The starting design is a 92-residue minibinder that rests its second helix against TusB, a sulfurtransferase complex subunit from Shewanella, and pairs its fourth strand with the target's last strand.

Target sequence: MILHHIQTSTMSDDALNTCLRYIHPTDSILLSSDAVNCLLQTQWQQRLANIKLFVLQDDLVARGLFERLMMLANKTASSFDIIDYSQFVEQSLLHDKVITW

Starting binder: QSLSLKVAITIEPPPRDKKIRPPTVEDFKSLDYSGINLRGLKITRLSKNIVKVEFSAKRKDMKKALLLIFKKLHKNRWIYTVDFEKYLAPDN

Predicted complex (target, then binder):
């Protein structure tokens, strides 16, 4: 099990696309920094729907997206989880490896 | 006997953003580990741009150490790989 950490916007590079080519069904994705913006696009919500997905709360708050994405998460029945740093550490310990793309 | 984790973290700057300075040994050596029981903390410069941080700890101390390190990584926008190894350590 690998936790894949994406930190860059889908508009700035191919990190998330590359990650999706190599990801296994048991793996998870963490979105942080500008990568969190991809969830505003329905296309990306759908491409990520079958993957265990985490989003870093601090980066949502910093971008004014926290309430908006909380509402989205409730509407889509837990398609992703908004987590803090302590929860990020816990998830890392549940995986064999963490890779940044 | 209790379950301990060994971790190796390899850190480097993103290759496509030259504004991001490379990590140094001091970046991780200077973190505040007080109150955290780490075993075998080793911080090594692997190359000009790459630092490796290795240590062992029981789960509780591993959480505390990883929290410090992950915040440092995020603040500096470094990319990284974390490898975990689980083993049983003698209590005595």
């Amino acid at each position: 099990m690998i936790l894949h950490h994406i930190q860059t916007s889908t508009m700035s590079d191919d990190a998330l696309n590359t990650c999706l080519r190599y990801i296994h069904p048991t793996d998870s994705i963490l979105l942080s920094s500008d990568a969190v913006n991809c969830l505003l696009q329905t296309q990306w919500q759908q491409r990520l729907a079958n993957i265990k997905l985490f989003v870093l709360q601090d980066d949502l708050v910093a971008r004014g997206l926290f309430e908006r994405l909380m509402m989205l998460a409730n509407k889509t029945a837990s398609s992703f989880d908004i987590i803090d740093y302590s929860q990020f550490v816990e998830q890392s310990l549940l995986h064999d490896k963490v890779i940044t793309w | 006997q209790s379950l301990s984790l060994k971790v190796a973290i390899t850190i480097e700057p993103p290759p496509r953003d030259k504004k991001i300075r490379p990590p140094t040994v001091e970046d991780f050596k200077s973190l505040d580990y007080s109150g955290i029981n780490l075993r075998g903390l080793k911080i090594t410069r692997l190359s000009k741009n790459i630092v490796k941080v290795e240590f062992s700890a029981k789960r509780k101390d591993m959480k505390k150490a990883l929290l410090l390190i992950f915040k440092k990584l995020h603040k500096n926008r470094w990319i990284y790989t974390v490898d975990f190894e689980k083993y049983l350590a003698p209590d005595n």

All structures and binding outcomes here are computed, not measured. Each trial makes swaps in the template, the best design so far. Residues belong to the binder unless marked as the target's.

What follows from Y80N and T81V, where Y80 touches target H5, V98 and T100, and T81 touches target K97? The pair is predicted to impair binding greatly. N80 keeps the backbone pairing with target T100 but loses target H5 and V98. The missing side-chain bulk probably outweighs V81's added contact with target I99.

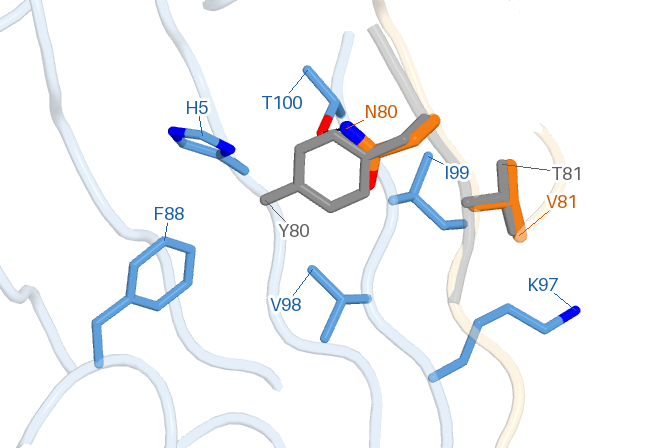
Y80N and T81V near target H5, K97, V98 and T100, with old side chains gray, new ones orange and target residues blue. Dashes in these pictures mark polar contacts in a single prediction; the text goes by what most predictions agree on, which may be fewer bonds.

In the first strand, L5 only grazes target L93, while loop residue N49 has no lasting contact. How do L5F and N49D fare? By the model, this variant is more likely to bind, and it becomes the template. F5 settles against target L93 and D49 makes no stable contact, so the larger hydrophobic side chain is the likelier contributor.

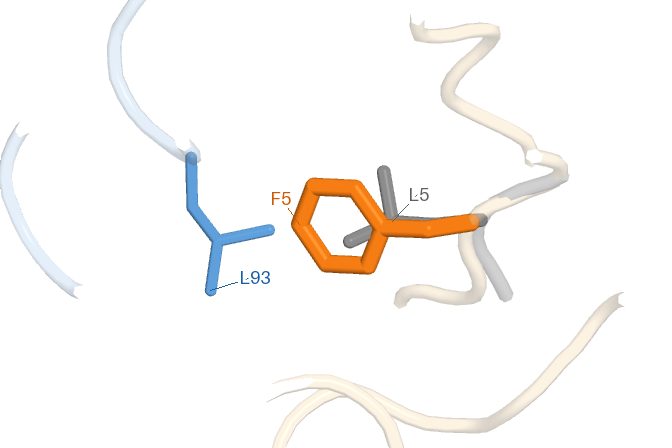
L5F beside target L93.

Helix residue F70 lies against target F88, V89 and S92, and Y80 hydrogen-bonds to target H5. What do F70H and Y80F do? They are expected to hurt badly. H70 loses target S92, while F80 gives up that hydrogen bond and its packing against target V98 and T100. A polar ring in a greasy patch and the missing hydroxyl may both matter.

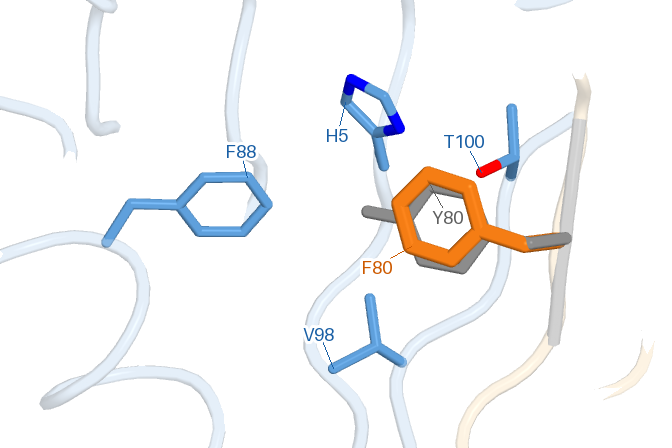
Y80F among target H5, F88, V98 and T100.

What about L67F and F84V, given that L67 meets target Y85 and V89, and F84 covers target S92, L93 and D96? They are predicted to be harmless, with no gain, so the template stays. F67 retains only target Y85, and V84 only target D96. The backbone hydrogen bond at 84 survives and may count for more than the ring.

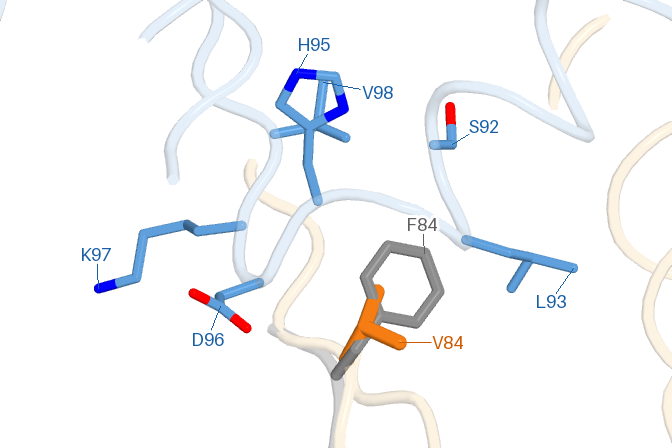
F84V near target S92, L93 and D96.

On the helix, L66 contacts target V89 and L93, and L67 contacts target Y85 and V89. What comes of L66P with L67K? The model finds binding far less likely. P66 loses target L93, K67 loses target V89, and K63 separates from both. Proline probably distorts the helix, while lysine brings charge to a hydrophobic surface.

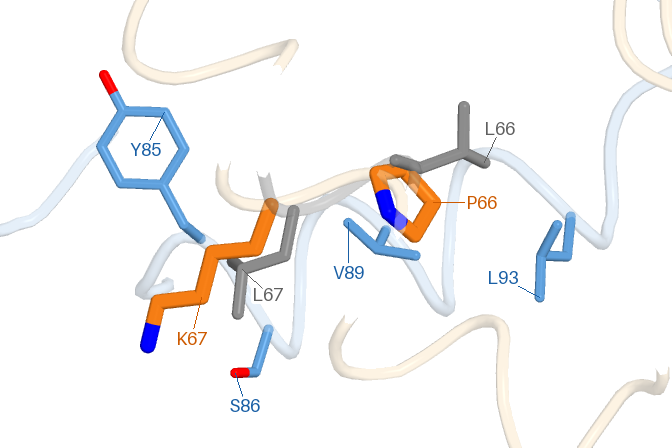
L66P and L67K facing target Y85, V89 and L93.

How does binding respond to F5Y and R16W, when F5 leans on target L93 and loop residue R16 forms a salt bridge with target D13? The swaps are predicted to be harmful. Y5 keeps its contact, but W16 merely brushes target T8, D13 and W101. Losing the charge pair is a plausible cause, though tyrosine's hydroxyl could contribute.

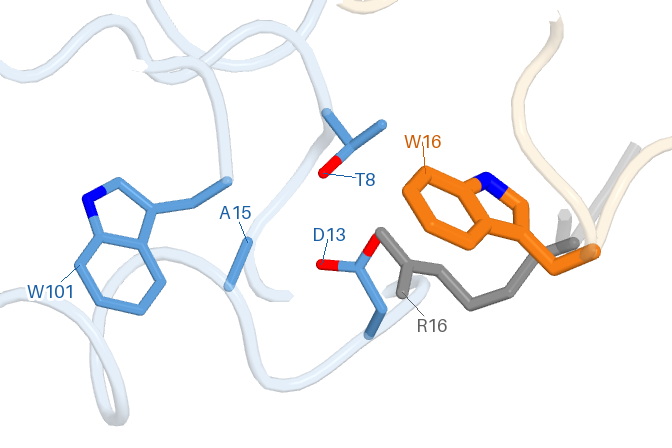
R16W near target T8, D13 and W101.

What happens when F5Q alters the contact with target L93, and I79V shortens a strand residue touching target T100? This combination is expected to hurt. V79 still reaches its partner, but Q5 scarcely meets target L93, suggesting that a polar amide is a poor substitute for the ring.

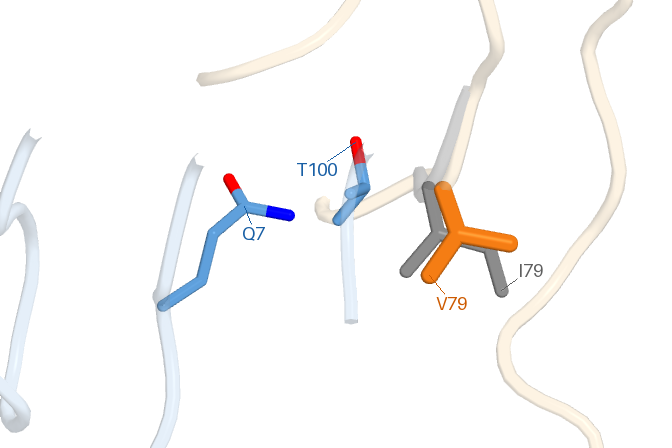
I79V beside target Q7 and T100.

I79 rests on target T100, and Y80 spans target H5, V98 and T100. Where do I79K and Y80M lead? They are predicted to improve binding, and both enter the template. K79 adds target W101, while M80 trades tyrosine's side-chain contacts for target F88 and keeps the backbone pairing. R77 also gains a backbone hydrogen bond with target Q7. Flexible chains may fit this region better, though neither swap can be credited alone.

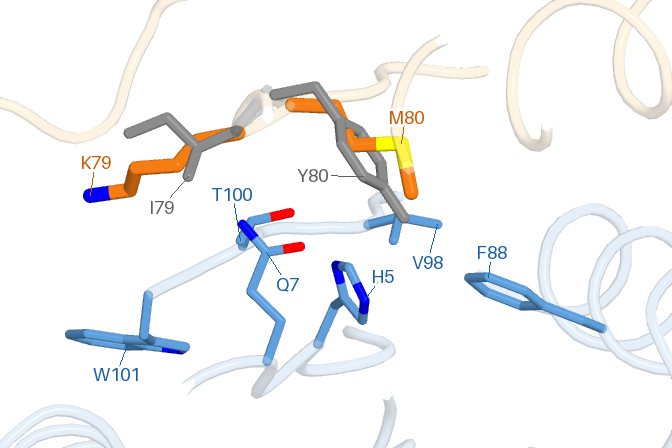
I79K and Y80M among target H5, F88, T100 and W101.

K63 touches target V89 and L93 and forms a salt bridge with target E90, while K79 meets target T100 and W101. What do K63R and K79R bring? Predicted binding is essentially unchanged, and the lysines stay. R63 keeps the salt bridge but loses target L93, and R79 loses target W101. A new backbone hydrogen bond between W78 and target Q7 may compensate.

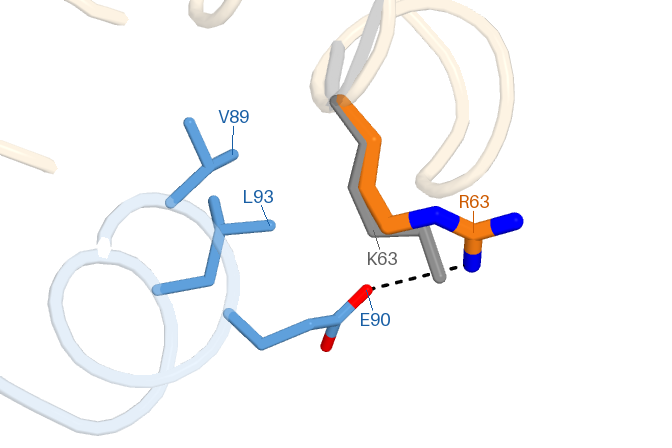
K63R facing target V89, E90 and L93.

How do L67M and N92Q compare, with L67 against target Y85 and V89, and terminal N92 lacking a regular partner? They are expected to be neutral and are not carried forward. M67 keeps both contacts and adds target S86, so methionine seems to do leucine's hydrophobic job about equally well.

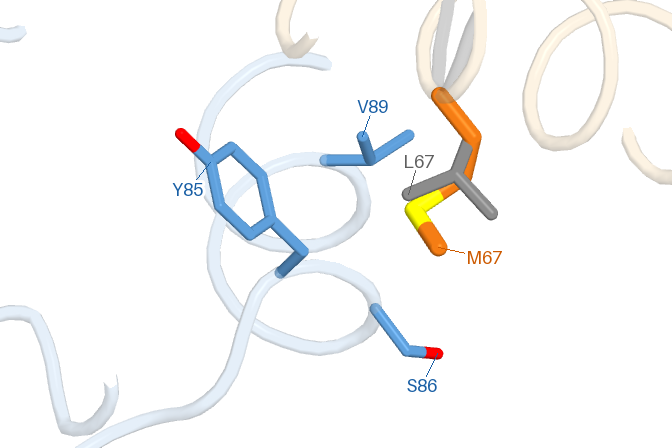
L67M beside target Y85, S86 and V89.

F5 sits against target L93, and M80 against target F88. What if they exchange side chains through F5M and M80F? The variant is less likely to bind, by the model. M5 still meets target L93, although M62 no longer does, and F80 touches target H5 instead of F88. Shape apparently matters, since both sites remain hydrophobic.

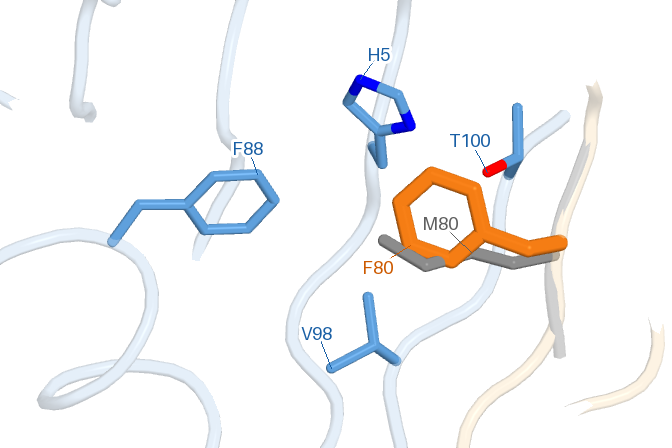
M80F among target H5, F88, V98 and T100.

What is the effect of L66E and M80L, where L66 covers target V89 and L93, and M80 reaches target F88? They are predicted to be very harmful. E66 hydrogen-bonds to target S92 but loses target L93, and L80 shifts to target V98. Burying a carboxylate probably costs more than the hydrogen bond repays, and the shift at 80 may add to that.

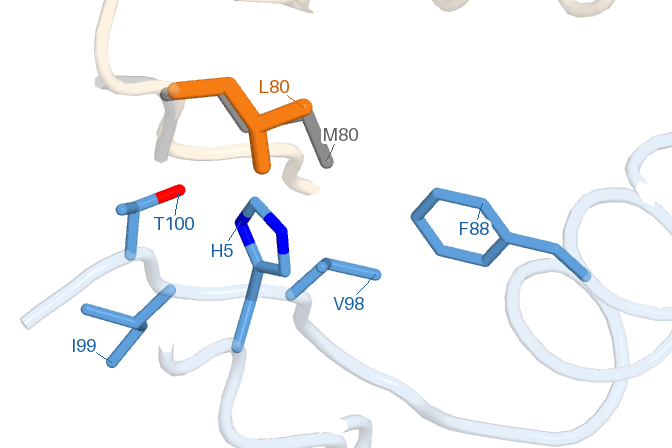
M80L near target F88, V98 and T100.

H74 hydrogen-bonds to target S33, D59 and Y85, while V82 meets target V98 through both backbone and side chain. How do H74E and V82A turn out? Binding is predicted to be severely impaired. The model cannot place this binder reliably, so contacts offer no explanation. Glutamate might repel target D59, and alanine might leave a cavity.

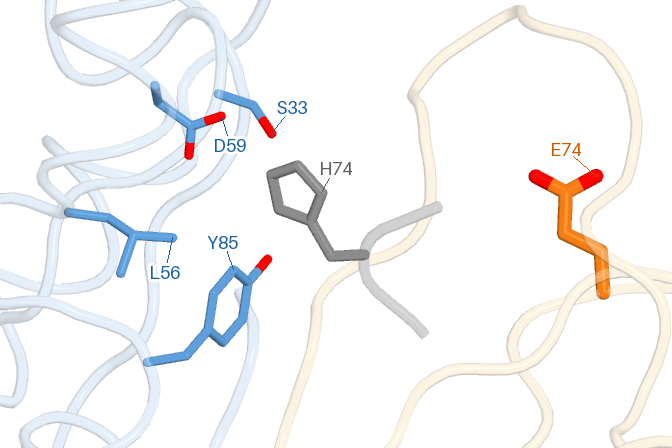
H74E, overlaid on the template's pose, near target S33, D59 and Y85.

Loop residue W78 lightly touches target Q7, and V82 pairs with target V98. What results from W78L and V82W? They are expected to hurt substantially. L78 has no lasting contact, and W82 lies against target S92 and V98 without the backbone hydrogen bond. Helix contacts also drop away, suggesting that the bulky indole wedges the surfaces apart.

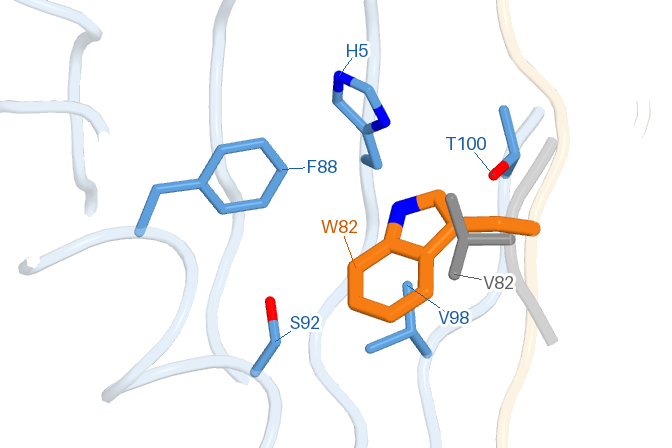
V82W near target F88, S92 and V98, with the template overlaid on the variant's pose.

What of F70I and V82R, with F70 against target F88, V89 and S92, and V82 alongside target V98? By the model, binding becomes much less likely. I70 now touches target Y85 and F88. R82 hydrogen-bonds to target S92 but loses its backbone pairing. A long, charged chain probably fits poorly here, and isoleucine may not fill the ring's space.

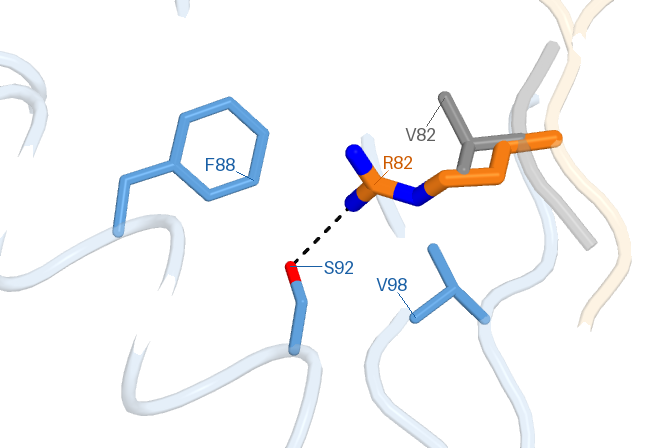
V82R near target F88, S92 and V98, with the template superimposed on the variant's pose.

How do F70R and K79S perform, replacing the ring on target F88, V89 and S92 and the lysine on target T100 and W101? The pair is predicted to impair binding sharply, and no dependable bound arrangement emerges. Charge in the hydrophobic center is a reasonable suspect, though serine's shorter reach could also matter.

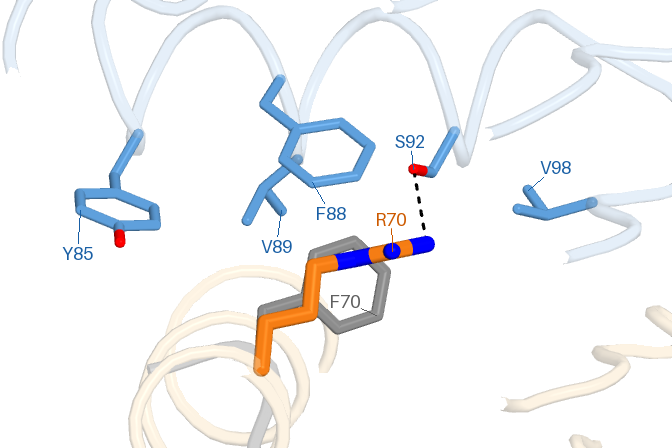
F70R among target Y85, F88, V89 and S92.

The best design overall carries L5F, N49D, I79K and Y80M. It has a confidently modelled interface and is predicted to be far more likely to bind than the start.

Final binder: QSLSFKVAITIEPPPRDKKIRPPTVEDFKSLDYSGINLRGLKITRLSKDIVKVEFSAKRKDMKKALLLIFKKLHKNRWKMTVDFEKYLAPDN

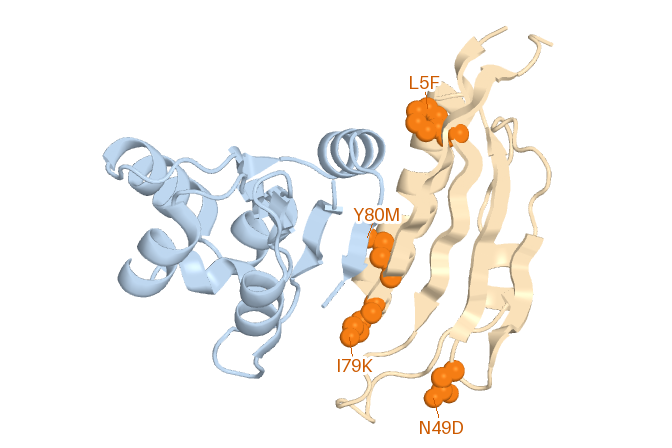
The final complex, with the target pale blue, the binder pale orange and side chains that differ from the start as orange spheres.

The predictions favor a binder that covers TusB's helix around Y85, F88, V89 and L93 with hydrophobic side chains: F5, L66, F70, leucine or methionine at 67, and flexible M80. They also favor backbone pairing from positions 80, 82 and 84 to target T100, V98 and D96, with compact valine at 82. Around this core, the preferred designs have a positive charge at 63 for target E90, histidine at 74 for target D59 and Y85, and a long basic side chain at 79.

Because swaps come in pairs, individual cautions are inferences. The predictions argue against proline in the contact helix, charge at 66 or 70, an acid at 74, polar replacements at 5, a short polar residue at 80, and anything at 82 bulky enough to disturb the strand pairing.